# Reading a nanobody interface with a gelsolin-like protein

The target, a gelsolin-like domain-containing protein from Candidatus Thorarchaeota: MVNALEMQDDGTSKSVCLNKNTLVSDRVFCVVDNEGKNVFLWLGKEAPVRKRFVGAQTASKLRDEQGTGFRVRSLDEGSEPPQFFNSLEHEEC

The starting binder, a nanobody (VHH): QLQLVESGGGLVQAGGSMRLSCAASRNILFHKVGWHRQAPGKQRELVAKILFFQISYADSVKGRFTISRDNTKNTVYLQMNSLKVEDTAVYYCAAEDSSGRWAYWGQGTQVTVSS

Modelled complex:
Amino acid sequence: MVNALEMQDDGTSKSVCLNKNTLVSDRVFCVVDNEGKNVFLWLGKEAPVRKRFVGAQTASKLRDEQGTGFRVRSLDEGSEPPQFFNSLEHEEC
Amino acid sequence: QLQLVESGGGLVQAGGSMRLSCAASRNILFHKVGWHRQAPGKQRELVAKILFFQISYADSVKGRFTISRDNTKNTVYLQMNSLKVEDTAVYYCAAEDSSGRWAYWGQGTQVTVSS
């Protein structure tokens, strides 16, 4: 399980512990993949537009925080690359 | 587990400034980290918290205290300006666990503001 940010309706973020079994369709998460230099923006298929918007803004700020070489990758539920699921396998929490 | 160590406290005259540091044993980018304080005979109170770019302050310190984070050092800071005698307390760094409870605590650092 890894530390991640869950987007809230009020524009804030919540710190959560995430693995593939705790992904929920009405939510949006940001995950940092240090090895691949990715900020993954995971979009649940039922996630409200406001959460998707806040998520995009948060992912951009996270990329900027990480520095050179990081990129944002937006991922739709059900179309995730294996690299995303691999990034969740660390024991951070 | 996540370990937190405060430093930077001491004696300062009213109107002065001081910076506290909270060094974390692991990356804290996605941890909500807060500075709490406890004056003698009083309940511990949250004075500032930070999660990523989300920052909030207690009304009693707004405009005088600034919380910040340096991810390269796994460190959270509390810059305290325009200090008052009422700011005298033990200051604790804390981090929330995944359930939203303040689960990780440092040992505290004393701040004493003299008139």

The site combines target strands, carrying N3 to L5, G11 to S15 and V32, with a helical surface carrying K61, L62, E65 and Q66. At the start, binder F30 in CDR1 and F52 in CDR2 each touch both parts. Binder L51 and Q54 lie along the strands, while F53 and framework residues R69 and N71 face the helix. Numbering is sequential along each chain and follows no antibody scheme.

All structures and binding outcomes here are computed estimates, and none has been measured.

## CDR2 and CDR3

Round 1. Does F52Y weaken or strengthen the binder's association with the target?

Prediction: It weakens it. Binder F52 rests against target L5, T58, K61, L62 and E65. Tyrosine adds only a hydroxyl, which may be awkward to bury there, but the variant cannot be placed reliably enough to tell.

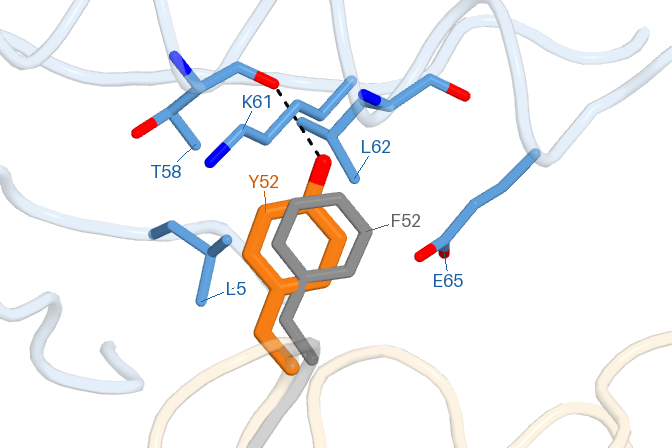
F52Y beside target L5, T58, K61, L62 and E65, with the old side chain gray, the new one orange and target residues blue. Only one of the repeated predictions is pictured each time, with dashes for its possible hydrogen bonds; a bond that most other predictions lack is treated as absent in the text.

Round 2. How would E96Q change the interaction?

Prediction: It likely wouldn't change it. Neither side chain at this CDR3 position keeps a steady hold on the target, which probably explains why removing the charge matters little. E96 stays.

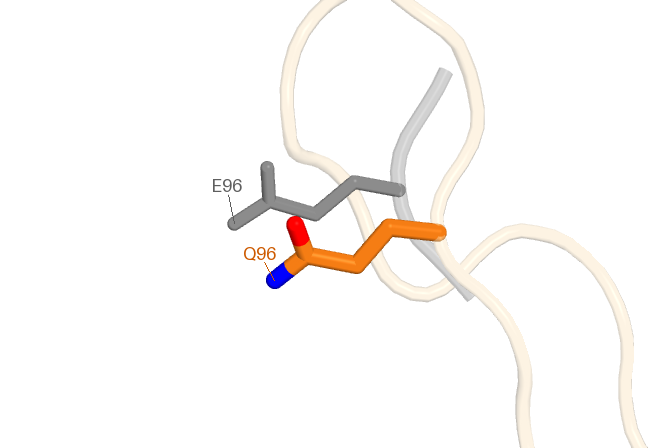
E96Q, with no target residue near enough to draw.

Round 3. Would dropping Q54Y from the panel mean missing a better binder?

Prediction: No, binding is expected to decline sharply. Binder Q54 lies against target T12 and S13, hydrogen-bonding to the backbone and side chain of S13. The variant has no dependable binding position, perhaps because a bulky ring cannot stand in for a slim amide along this strand.

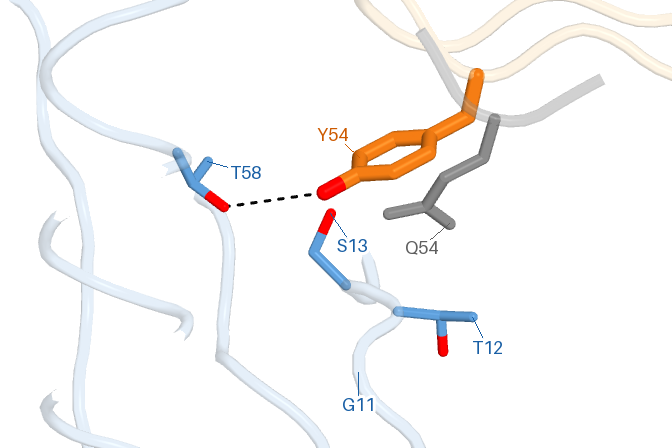
Q54Y beside target G11, T12, S13 and T58.

## The strands around target L5 and S15

Round 4. Assume F30L+F52Q+F53R is introduced. Is binding predicted to drop?

Prediction: Yes, steeply. The three binder rings cover a surface that includes target L5, V32, K61 and L62, and without them the placement becomes uncertain. Lost hydrophobic contact is plausible, but this round cannot separate the substitutions.

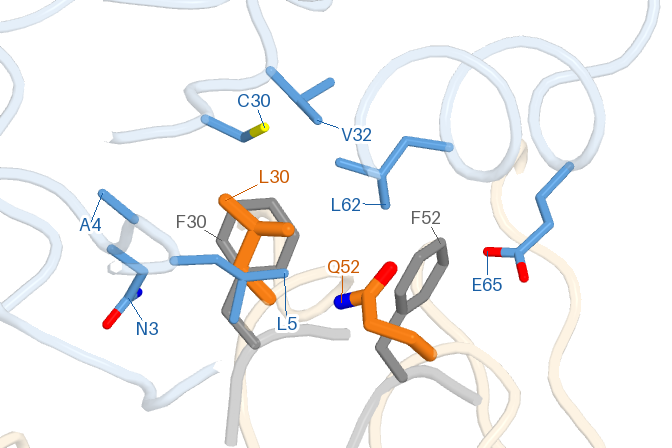
F30L+F52Q near target N3, L5, V32, L62 and E65.

Round 5. Does F30L alone weaken or strengthen the association?

Prediction: It strengthens it, and F30L is carried forward. Binder F30 touches target N3, A4, L5, V32 and L62, whereas leucine keeps N3, L5 and the backbone hydrogen bond to S15. Target E65 also loses its contact with binder F52 and its salt bridge to R69. These losses do not explain the gain, though leucine may fit more comfortably. The decline in round 4 therefore seems to involve the other substitutions.

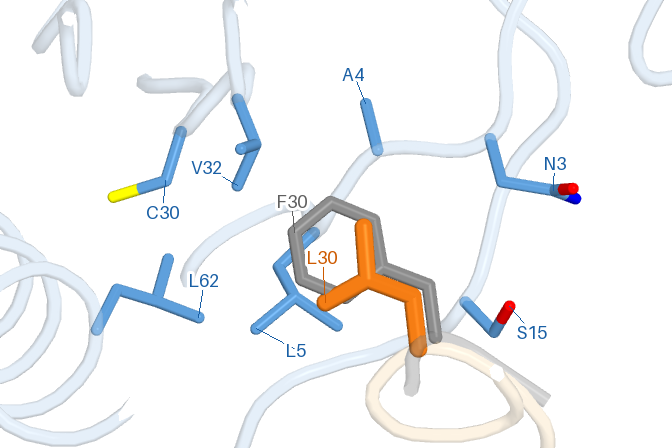
F30L among target N3, A4, L5, S15, V32 and L62.

Round 6. How would L51K change the interaction?

Prediction: It would weaken it greatly. In the best design so far, binder L51 sits against target K14 and S15. With lysine, no trustworthy complex emerges, possibly because a positive charge next to target K14 is costly.

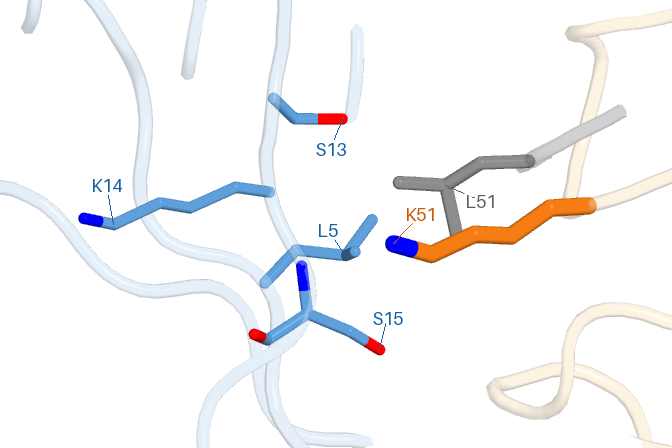
L51K beside target L5, S13, K14 and S15.

## CDR1 and the CDR3 rim

Round 7. Would leaving out L29Y mean overlooking a better binder?

Prediction: No, modelled binding declines. Binder L29 in CDR1 touches target L62 and E65. Tyrosine keeps both, reaches Q66 and hydrogen-bonds to E65 and Q66, while binder L30 adds target A4. The extra contacts do not account for the result, though polar groups must shed water to pair up and may gain little by doing so.

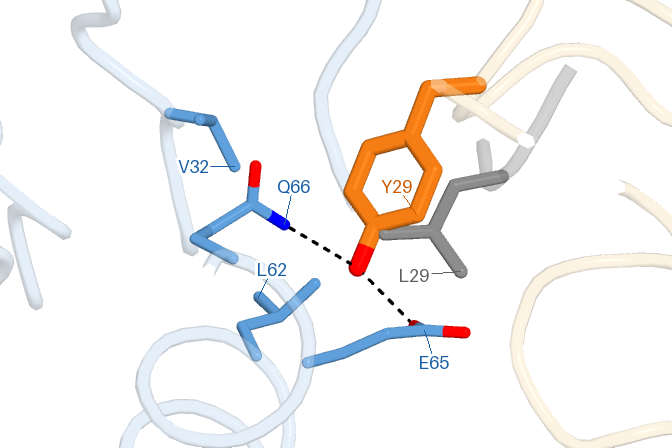
L29Y near target V32, L62, E65 and Q66.

Round 8. Suppose L29N is introduced. Is binding predicted to drop?

Prediction: Yes, it is predicted to drop. Asparagine loses target L62 and only grazes E65 and Q66. It is close to leucine in size, which suggests that nonpolar character matters at this position.

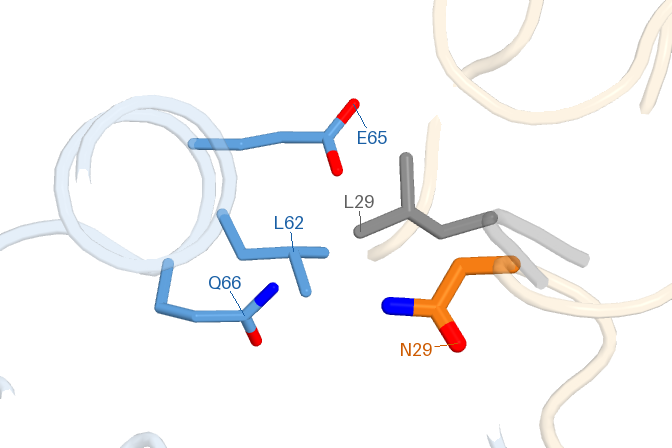
L29N beside target L62, E65 and Q66.

Round 9. Does S98M weaken or strengthen the association?

Prediction: It does neither. Binder S98 in CDR3 just brushes target C17. Methionine settles against target V16 and C17, and binder L30 picks up target A4. The cost of ordering a flexible side chain may offset the added packing. S98 stays.

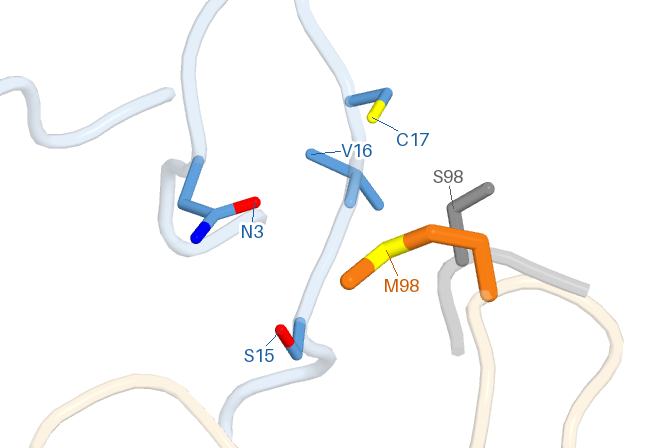
S98M near target N3, S15, V16 and C17.

Round 10. How would R26N+L29Q+L30V change the interaction?

Prediction: It would weaken it greatly. Binder R26 hydrogen-bonds to the backbone of target E92, L29 meets the helix, and L30 lies on target N3 and L5. The variant has no reliable placement. Shortening two CDR1 side chains and making another polar may loosen the loop's hold, but no single substitution can be blamed.

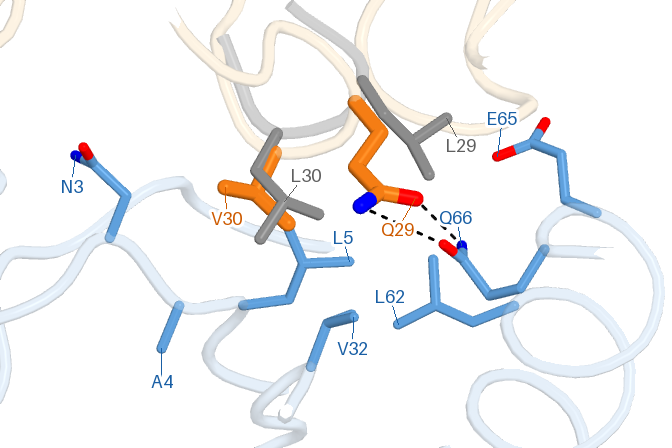
L29Q+L30V near target N3, L5, V32, L62 and E65.

Round 11. Would dropping L30S mean missing a better binder?

Prediction: No, computed binding declines. Serine gives up leucine's packing on target N3 and L5 and the backbone bond to S15, instead hydrogen-bonding to E92 and the N3 backbone. The binder shifts: its N27 reaches target N34, its L29 trades L62 for V32 and Q66, and its CDR2 loses target K14 and T58. A hydrophobic residue at position 30 seems to help seat the loops.

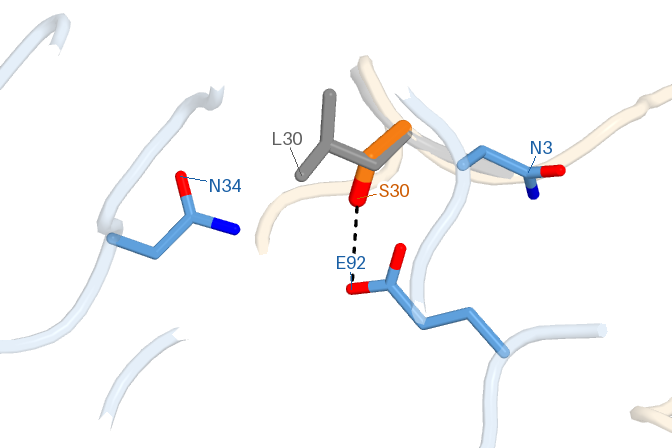
L30S near target N3, N34 and E92, with the old binder laid onto the new pose.

Round 12. Assume H31I is introduced. Is binding predicted to drop?

Prediction: No, it is predicted to rise greatly, and H31I joins F30L in the best design so far. Binder H31 in CDR1 only skims target N3 and S15. Isoleucine packs against N3, and binder F52 regains target E65. A branched nonpolar side chain may fit this spot more snugly, although the contact changes are modest for so large a gain.

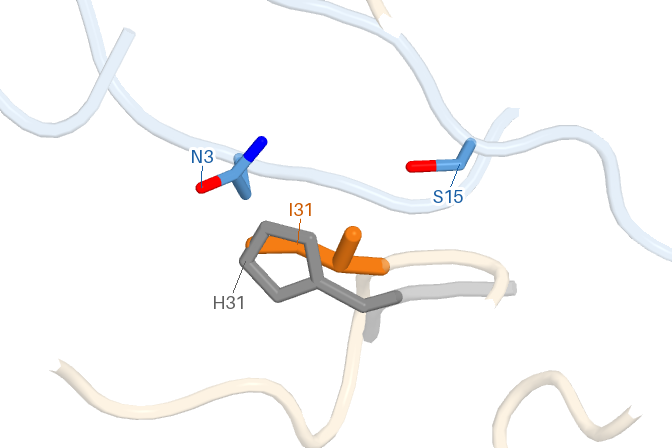
H31I beside target N3 and S15.

## The span from strand to helix

Round 13. Does Q54M weaken or strengthen the association?

Prediction: It weakens it. Methionine preserves the packing on target T12 and S13 but loses the hydrogen bond to the S13 backbone. Since the side chains are similar in length, that bond is the likely difference.

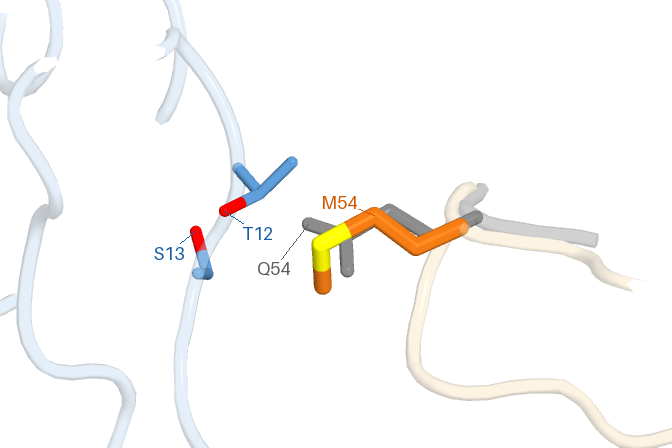
Q54M beside target T12 and S13.

Round 14. How would L29R+L30Y+K32E change the interaction?

Prediction: It would weaken it severely. Beforehand, binder L29 touches target E65, L30 covers target N3, A4 and L5, and K32 has no lasting contact. Afterwards the binder's position is unresolved. Added bulk and altered charges in CDR1 could each contribute.

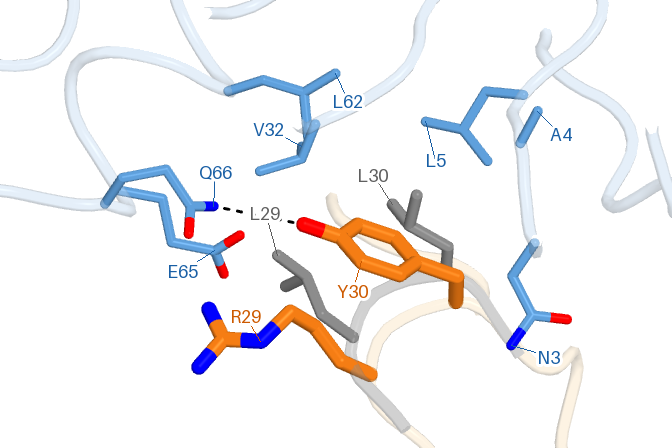
L29R+L30Y near target N3, L5, V32, L62 and E65.

Round 15. Would setting aside F52W+Q54E+S98D mean missing a better binder?

Prediction: No, binding is expected to fall sharply. Binder W52 keeps all of phenylalanine's partners except target E65, which binder L29 also loses. E54 retains its strand contacts and adds a hydrogen bond to target S13, which L51 now touches too. D98 still rests on target C17. Such small changes hardly explain the fall, though the larger ring or partial burial of two new negative charges might.

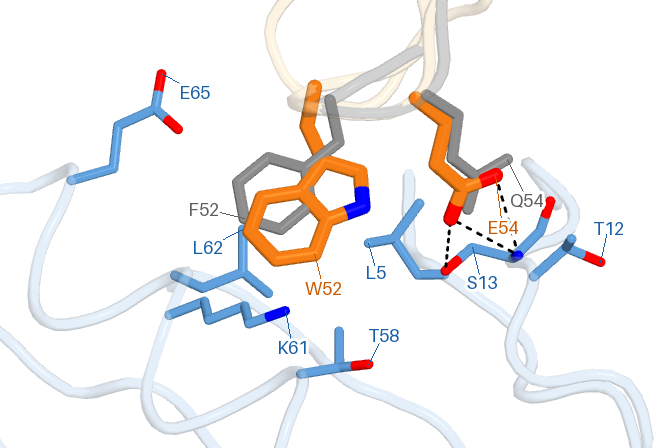
F52W+Q54E near target L5, T12, S13, K61 and L62.

Round 16. Suppose K32V+F52G+F53V is introduced. Is binding predicted to drop?

Prediction: No, it is predicted to rise, and all three substitutions are carried forward. Glycine surrenders the broad contact of F52 and only grazes target L62 and E65. Binder V53 keeps target K61 and E65 and adds L62, while binder V32 lightly touches target S15.

Elsewhere, binder L29 and L30 gain target V32, and L51 gains target S13. Binder L29 and N71 let go of target E65, and S98 leaves target C17. Smaller side chains may let the loops settle differently onto the hydrophobic patch, but the credit belongs to the set.

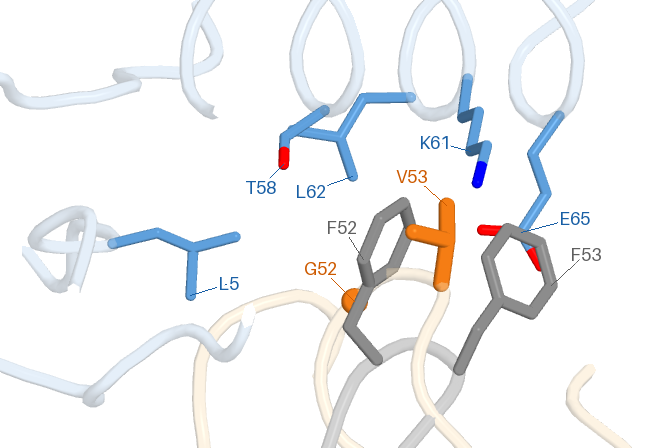
F52G+F53V beside target L5, T58, K61, L62 and E65.

## The patch around target L62

Round 17. Does L29I weaken or strengthen the association?

Prediction: It weakens it. Leucine now bridges target V32 and L62, whereas isoleucine touches L62 and Q66. Binder L51 also loses target S13, and Q54 loses a hydrogen bond to the target G11 backbone. The two side chains are isomers, so shape appears to matter alongside hydrophobicity.

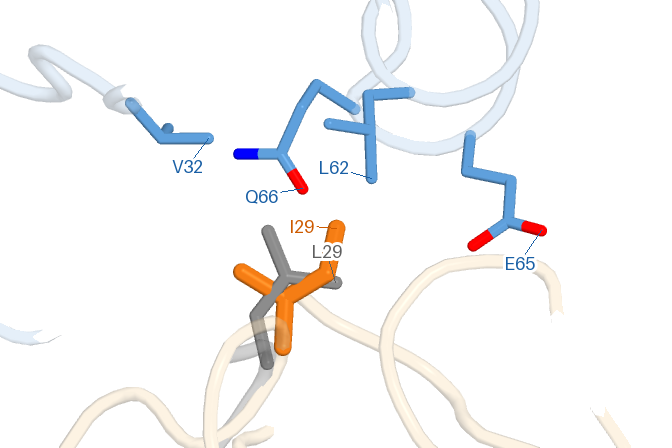
L29I among target V32, L62, E65 and Q66.

Round 18. How would I31Y+L51D+V53T change the interaction?

Prediction: It would weaken it greatly. Binder I31 rests on target N3, L51 on target L5 and S13 to S15, and V53 on the helix. All three become more polar, and no convincing arrangement remains. Burying polar groups is a plausible cost, but their individual shares are unknown.

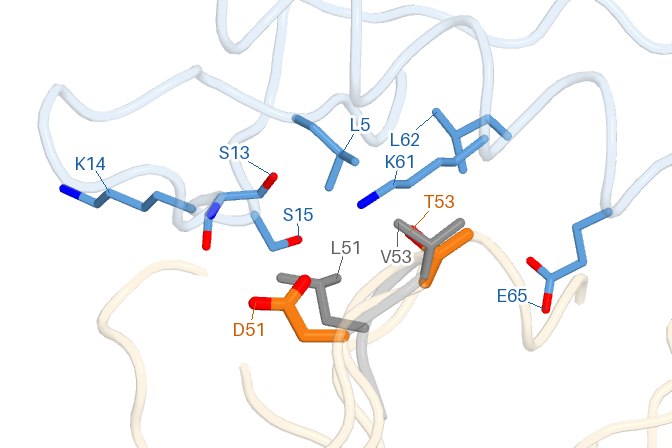
L51D+V53T near target L5, K14, K61 and L62, with the variant laid onto the earlier design's pose.

Round 19. Would dropping L29H mean missing a better binder?

Prediction: No, modelled binding declines steeply. Histidine exchanges packing on target V32 and L62 for hydrogen bonds to E65 and Q66. As with isoleucine, binder L51 loses target S13 and Q54 loses target G11. Polar bonds to the helix again seem a poor replacement for leucine's fit.

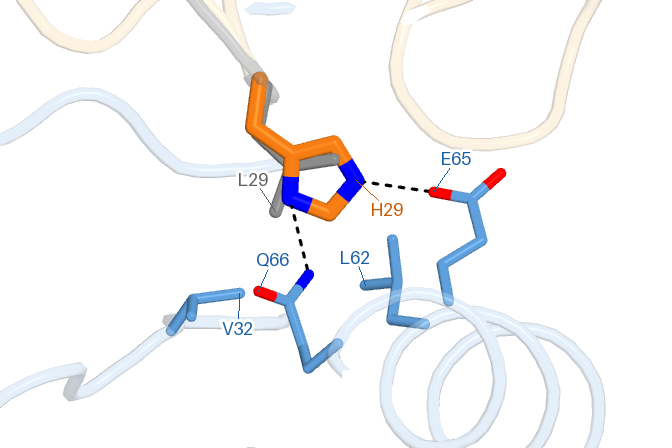
L29H among target V32, L62, E65 and Q66.

## The whole interface

The best design overall comes from round 16, carries F30L+H31I+K32V+F52G+F53V, and is predicted to bind far better than the start.

Its sequence: QLQLVESGGGLVQAGGSMRLSCAASRNILLIVVGWHRQAPGKQRELVAKILGVQISYADSVKGRFTISRDNTKNTVYLQMNSLKVEDTAVYYCAAEDSSGRWAYWGQGTQVTVSS

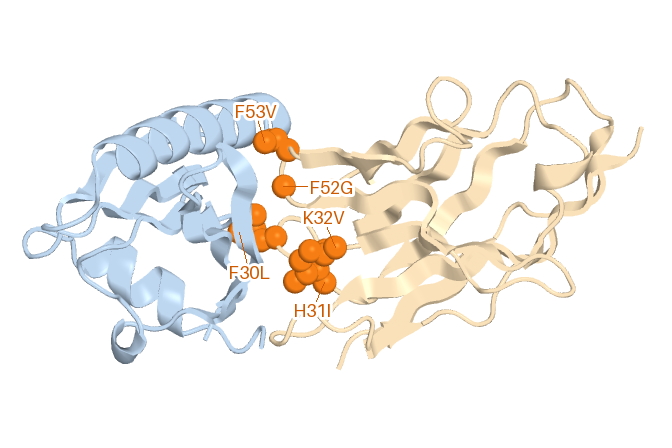
The final complex, with the target pale blue, the binder pale orange and side chains that differ from the start as orange spheres.

What does this target want from a binder? In CDR1, the predictions favor medium-sized aliphatic side chains: L29 against target V32 and L62, L30 across target N3 to L5 and V32 with a backbone bond to S15, and I31 on target N3.

In CDR2, they favor leucine at 51 on the strands and glutamine at 54, hydrogen-bonded to the backbone of target G11 and S13. Small G52 and V53 beside the helix are favored as a set with binder V32. Around this core, binder R26 hydrogen-bonds to target N3 and E92, R69 forms a salt bridge with target E65, and N71 bonds to target Q66, though none of these is tested alone.

The predictions argue against polar, aromatic or beta-branched replacements at binder position 29, serine at 30, lysine at 51, tyrosine at 52, and methionine or tyrosine at 54. The single substitutions at 96 and 98 make little computed difference. Overall, they favor well-fitted nonpolar side chains and hydrogen bonds to the strand backbone over simply adding contacts.